# Nanobody mutations against ribonuclease VapC

The target is ribonuclease VapC from Verrucomicrobiota.

Target sequence: MILDTCALLWLPSGDPRLTPQARERLAAERTVSFCAISAFEIALKVRDRKLELPLPPARWVRAMVDHYGLTEIPLDAELCAAAAALPPYHRDPADRFIIAAAQRLRLPVVTVDQRFAAYGVELVH

Starting nanobody, numbered sequentially: QVQLVESGGGLVQAGGSLRLSCAASGFTGTILAMAWYRQAPGKEREWVAAIDVLFDSTRYADSVKGRFTISRDNAKNTVYLQMNSLKPEDTAVYYCNVMERRRSGRWGNYWGQGTQVTVSA

Backbone model:
């Protein structure tokens, strides 16, 4: 199961948008993953003062990985090319990397963004 | 076996206070987060408050902000809900929820059986 950037941020904040149903589904999974592009998106939001974190972004992500036991999905050339080749139903570059990762790995995505479903990705919310 | 036991519910007059406790036992790994939910008769279960263990970040539903405080005791694996300035609208069964990262690396999500809170006018 792959967390989108919002779901990753909701974990430590206790945000109820990560619903009881989503938490039950996460508990049933062998692995909980995030795409490395989410770290880039978070770092940009912190730089632009659109997000406050208790640690610098790289340190915050490492703390999340260690505490929650998250698996990082790296950006490689094939993933980047796949993200660029996606149909234009969703234009956000960061989300396109997450969609491409979910398609490659055949994993559901924890997201409230219904546009992910247009790519045949299972949504958990 | 993981067990969550809520206590501290009861009958109280409007404006009064109660302190709920949830004692958690049988975990094999690290507690990730703890939360309180409530359910009034004929209504859906609603989120009340949560605390994340990593940063001790707390959040509250708008309906309880300023009146309720979530806290935890690491030594006892216990989460609390201090409820002040209680209103009849707070009448519900209150449920404890705990998330764990098990030693296997998988997550666990657990619910208590609930404790009744009744607030009379």
């Amino acid at each position: 199961m792959i967390l989108d950037t919002c779901a990753l941020l909701w974990l430590p904040s206790g945000d109820p948008r990560l619903t009881p149903q989503a938490r039950e589904r996460l508990a049933a999974e062998r692995t909980v993953s995030f795409c490395a592009i989410s770290a880039f998106e978070i770092a940009l939001k912190v730089r632009d003062r659109k997000l406050e974190l208790p640690l610098p972004p790289a340190r915050w992500v490492r703390a999340m990985v260690d505490h929650y036991g998250l698996t990082e999905i790296p950006l490689d050339a094939e993933l980047c090319a796949a993200a660029a080749a996606l149909p234009p139903y969703h234009r956000d570059p960061a989300d396109r990397f997450i969609i491409a990762a979910a398609q490659r790995l055949r994993l559901p995505v924890v997201t409230v963004d219904q546009r992910f479903a247009a790519y045949g990705v299972e949504l958990v919310h | 076996q993981v067990q969550l036991v809520e206590s501290g519910g009861g009958l109280v007059q409007a404006g009064g206070s109660l302190r709920l406790s949830c004692a958690a036992s049988g975990f094999t790994g690290t507690i990730l987060a703890m939360a309180w939910y409530r359910q009034a008769p004929g209504k859906e279960r609603e989120w009340v408050a949560a605390i994340d263990v990593l940063f001790d970040s707390t959040r509250y539903a708008d309906s309880v902000k300023g009146r309720f405080t979530i806290s935890r005791d690491n030594a006892k694996n216990t989460v609390y809900l201090q409820m002040n300035s209680l209103k009849p609208e707070d009448t519900a069964v209150y449920y404890c929820n705990v998330m764990e990262r098990r030693r296997s690396g998988r997550w666990g999500n657990y619910w208590g059986q609930g404790t009744q809170v009744t607030v009379s006018a």

All structures and binding effects here are computer predictions, not measurements.

## Mutant 1

Q: What is the expected binding outcome of I to N at position 31 (CDR1) with D to V at position 52 (CDR2)?

A: Probably improved binding, so this becomes the parent sequence. V52 gives up aspartate's hydrogen bond to target Y68 but touches target P12 and G14, which may suit an uncharged side chain. Position 31 only grazes target H67 either way. Neither mutation can be credited alone.

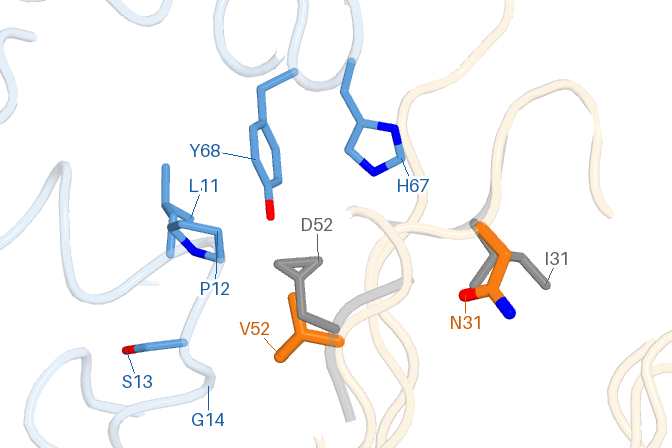
D to V at position 52 and I to N at position 31 near target P12, G14 and H67, with old side chains gray, new ones orange and target residues blue. The close-ups each come from a single predicted structure, whose polar contacts are dashed; a bond that most other predictions lack is treated as absent in the text.

## Mutant 2

Q: Does A to L at position 33 (CDR1) with V to S at position 52 improve complementarity with the target?

A: No, predicted binding worsens greatly, and the parent sequence stays. L33 reaches target G14, which alanine did not, while S52 trades valine's nonpolar contacts for a hydrogen bond to the target's P12 backbone. The nanobody also shifts, which may outweigh these additions.

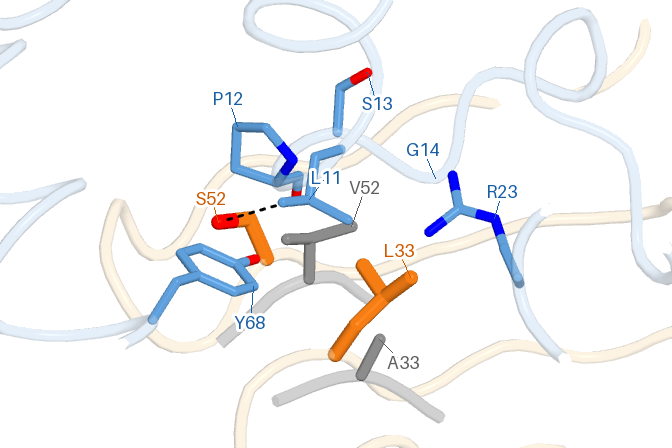
V to S at position 52 and A to L at position 33 near target P12 and G14.

## Mutant 3

Q: Does V to S at position 52 with W to L at position 107 (CDR3) make the association less stable?

A: No, the modelled association becomes more stable, and both mutations are kept. W107 touched target L11, L26, V32 and Y68, whereas leucine retains only Y68, and S52 merely brushes target P12. These losses do not explain the gain, though binder F55 newly meets the target helix at A63 and M64.

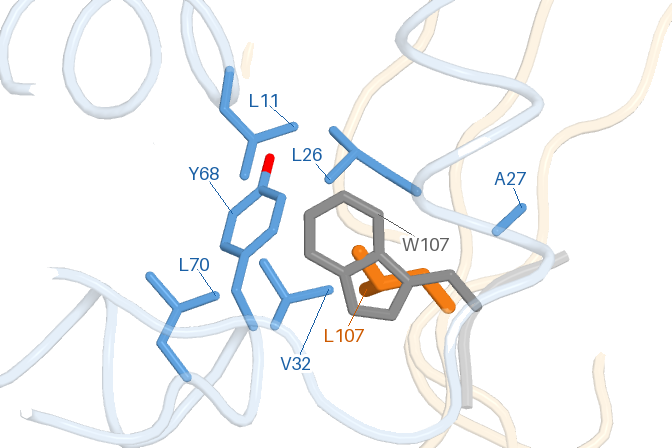
W to L at position 107 near target L11, L26, V32 and Y68.

## Mutant 4

Q: What is the expected binding outcome of R to D at position 106 with N to K at position 109, both in CDR3?

A: Probably much diminished binding, with no reliable placement on the target. The parent sequence stays. R106 lay against target R30, and N109 hydrogen-bonded to target E24. Both mutations offer opposite charges to those partners, so charge matching alone seems insufficient.

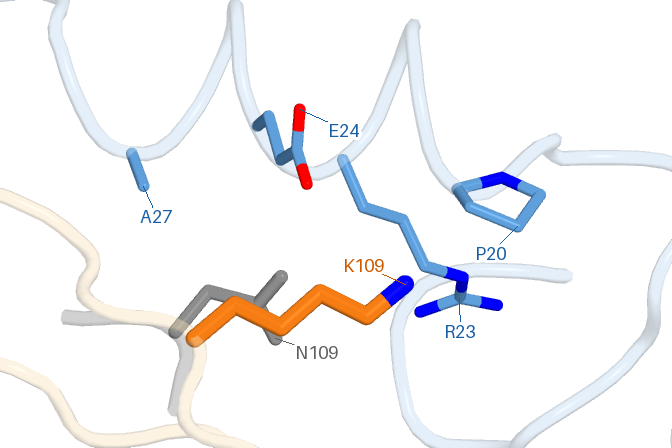
N to K at position 109 near target R23 and E24.

## Mutant 5

Q: Does S to P at position 52 with L to T at position 107 improve complementarity?

A: No, predicted binding worsens sharply, and the complex is uncertain. Both mutations are dropped. S52 sat lightly by target P12, and L107 rested on target Y68. Proline may strain CDR2, while threonine offers the aromatic ring less nonpolar surface.

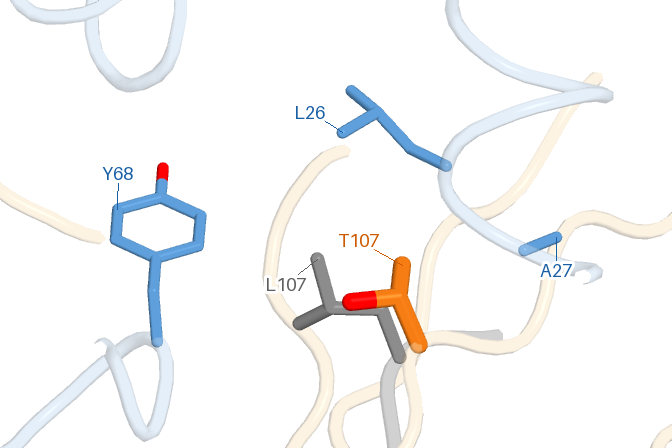
L to T at position 107 near target L26, A27 and Y68.

## Mutant 6

Q: Does A to L at position 33 with F to H at position 55 (CDR2) make the association less stable?

A: No, it is predicted to become more stable, giving a new parent sequence. L33 reaches target G14. H55 sheds several of phenylalanine's hydrophobic contacts but keeps target P54, adds S13 and hydrogen-bonds to W60, plausibly suiting this partly polar patch. L33 and S52 also appeared together in mutant 2, so their value seems to depend on other positions.

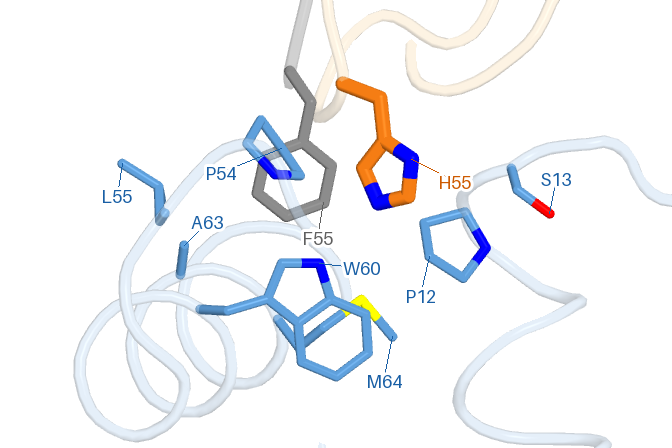
F to H at position 55 near target S13, P54 and W60.

## Mutant 7

Q: What is the expected binding outcome of S to R at position 52 with R to T at position 106?

A: Probably far weaker binding, without a trustworthy arrangement, so neither is kept. In the parent sequence, S52 and R106 hydrogen-bond to the target backbone at P12 and A28, respectively. Arginine may crowd the first site, and threonine may fall short of the second.

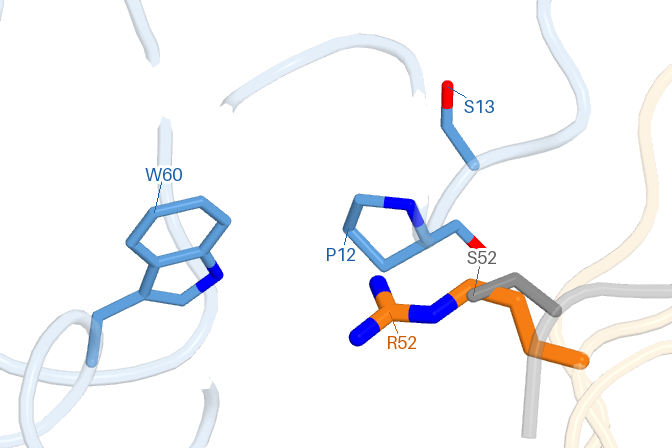
S to R at position 52 near target P12, S13 and W60.

## Mutant 8

Q: Does L to S at position 54 (CDR2) with R to K at position 101 (CDR3) improve complementarity?

A: No, computed binding worsens greatly, and no convincing complex emerges. The parent sequence stays. L54 covered target P12, A63, M64 and H67, while R101 hydrogen-bonded to the target backbone at D66 and H67. Serine probably removes useful hydrophobic surface, and lysine keeps the charge without arginine's branched array of donors.

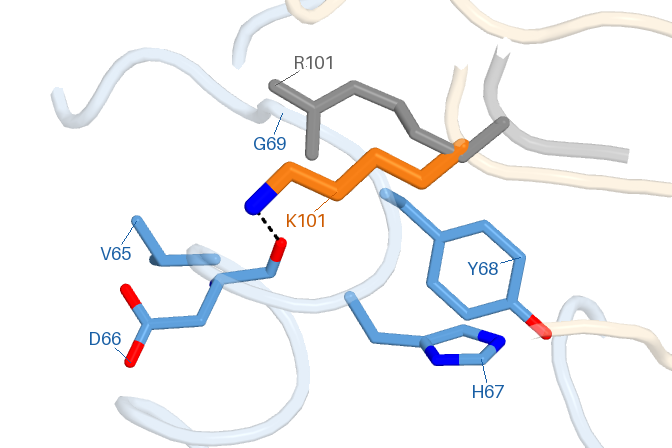
R to K at position 101 near target D66, H67 and Y68.

## Mutant 9

Q: Does S to F at position 52 with L to I at position 107 make the association less stable?

A: Yes, much less stable in the prediction, with the binding position unresolved. Neither is kept. Phenylalanine cannot reproduce serine's hydrogen bond to target P12, and isoleucine's earlier branching may alter the fit against target Y68.

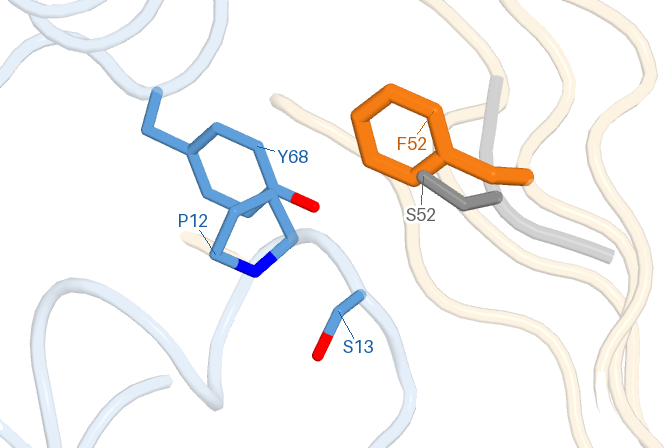
S to F at position 52, overlaid on the parent sequence's pose, near target P12, S13 and Y68.

## Mutant 10

Q: What is the expected binding outcome of H to F at position 55 with R to P at position 102 (CDR3)?

A: Probably greatly diminished binding, so the parent sequence stays. F55 touches target P12, S13, L53 and W60 but loses histidine's hydrogen bond to W60. Position 102 makes no lasting target contact either way, though proline could reshape CDR3, so the reversion cannot take sole blame.

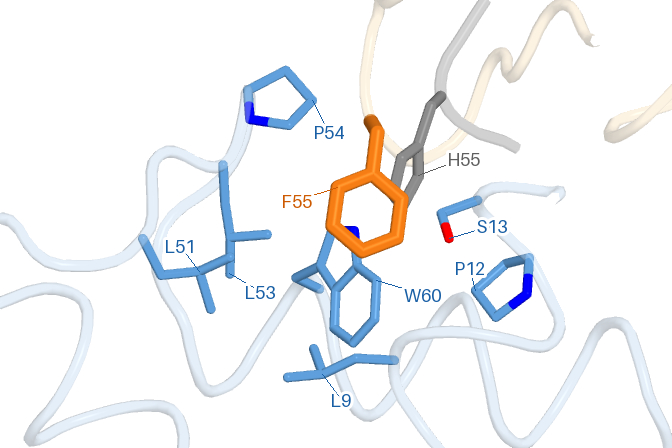
H to F at position 55 near target P12, S13, L53 and W60.

## Mutant 11

Q: Does S to Q at position 52 with L to I at position 107 improve complementarity?

A: No, modelled binding worsens markedly, and both are dropped. Q52 still touches target S13 but lacks the bond to P12. I107 adds target V32 to its Y68 contact, yet binder L32 leaves target H67 and Y68. The longer glutamine may disturb the surrounding fit.

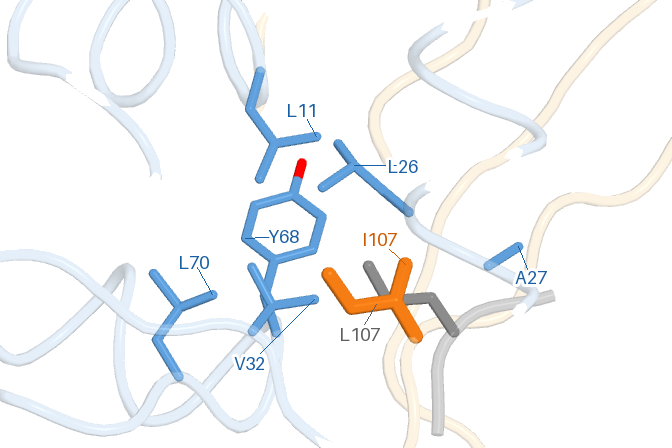
L to I at position 107 near target V32 and Y68.

## Mutant 12

Q: Does R to I at position 101 with L to V at position 107 make the association less stable?

A: Yes, predicted stability falls steeply, and the docking is unreliable. The parent sequence stays. Both original residues touched target Y68. Isoleucine cannot supply arginine's hydrogen bonds to the end of that helix, and valine may have too little reach.

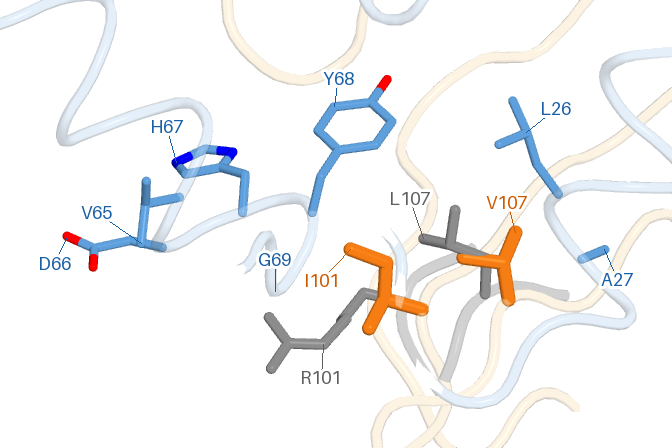
R to I at position 101 and L to V at position 107, overlaid on the parent sequence's pose, near target D66, H67 and Y68.

## Mutant 13

Q: What is the expected binding outcome of S to T at position 52 with R to I at position 106?

A: Probably much weaker binding, so neither is kept. T52 and I106 still touch target S13 and R30, respectively, but the bonds to the target backbone at P12 and A28 disappear. Binder H55 also loses its bond to target W60. Contact alone apparently cannot replace these interactions.

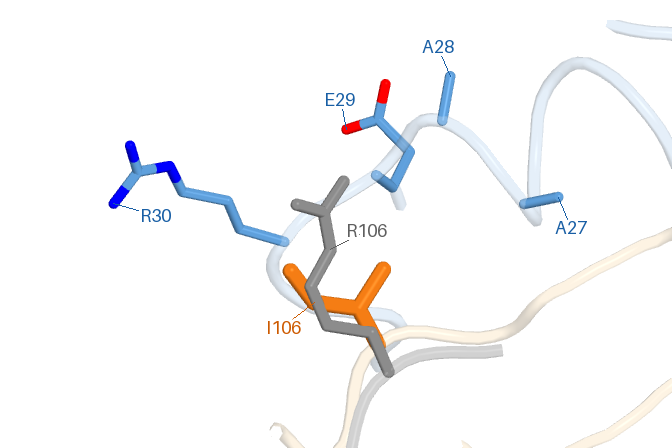
R to I at position 106 near target A28 and R30.

## Mutant 14

Q: Does L to F at position 32 with L to R at position 33, both in CDR1, improve complementarity?

A: No, predicted binding worsens, and the parent sequence stays. F32 keeps target H67 but exchanges Y68 for A63. R33 leaves target G14 and hydrogen-bonds to the S13 backbone, but approaches positively charged target R23, where repulsion may offset the new bond.

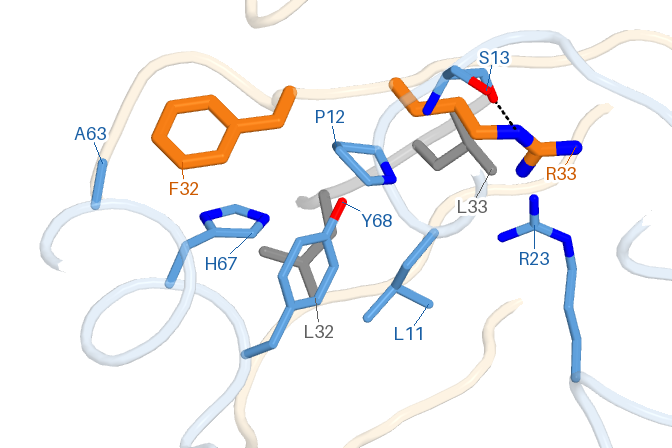
L to R at position 33 and L to F at position 32 near target S13, R23, A63 and H67.

## Mutant 15

Q: Does L to N at position 32 with S to L at position 52 make the association less stable?

A: Yes, the computed association is far less stable, and both are dropped. N32 hydrogen-bonds to target H67 but loses Y68. L52 keeps target S13 without the bond to P12, and binder L54 loses target P12 and H67. One new hydrogen bond apparently cannot compensate.

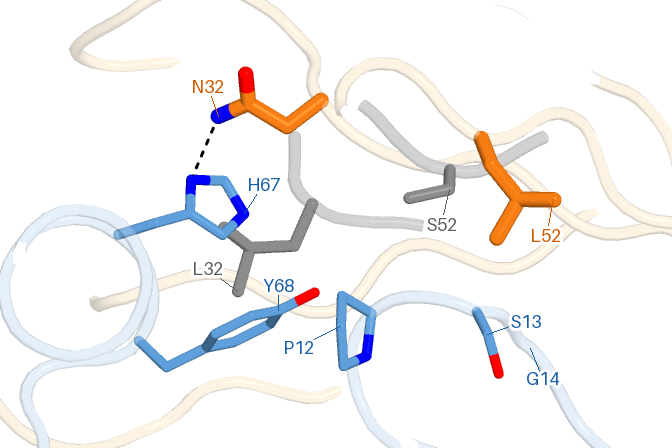
S to L at position 52 and L to N at position 32 near target P12, S13, H67 and Y68.

## What the predictions favor

The best design is mutant 6, confidently modelled and predicted to bind far better than the start. It carries N31, L33, S52, H55 and L107.

Final sequence: QVQLVESGGGLVQAGGSLRLSCAASGFTGTNLLMAWYRQAPGKEREWVAAISVLHDSTRYADSVKGRFTISRDNAKNTVYLQMNSLKPEDTAVYYCNVMERRRSGRLGNYWGQGTQVTVSA

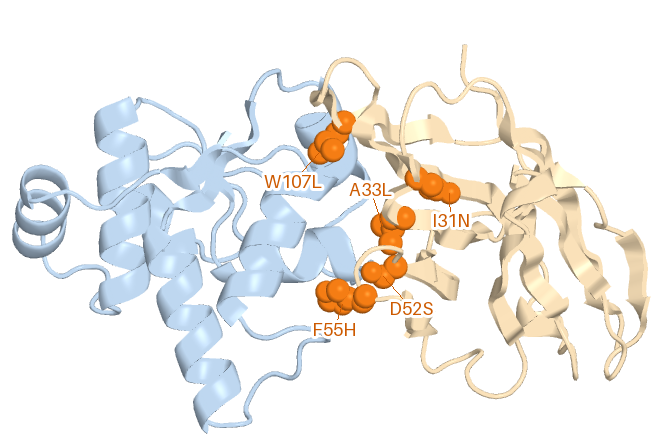
The final complex, with the target pale blue, the nanobody pale orange and side chains that differ from the start as orange spheres.

The predictions favor leucines at binder positions 32, 54 and 107 against the target's A63–Y68 helical face, and at 33 beside target G14. They also favor well-placed hydrogen bonds: small S52 to the target's P12 backbone, H55 to target W60, N109 to target E24, and long arginines at 101 and 106 to the target backbone at D66, H67 and A28. Binder R59 keeps a salt bridge with target D15, though it is never varied.

The predictions disfavor bulk at 52, β-branched residues at 107, shortening either arginine, positive charge at 33 and proline at 52 or 102. Because every mutant pairs two mutations, these single-position preferences remain inferences.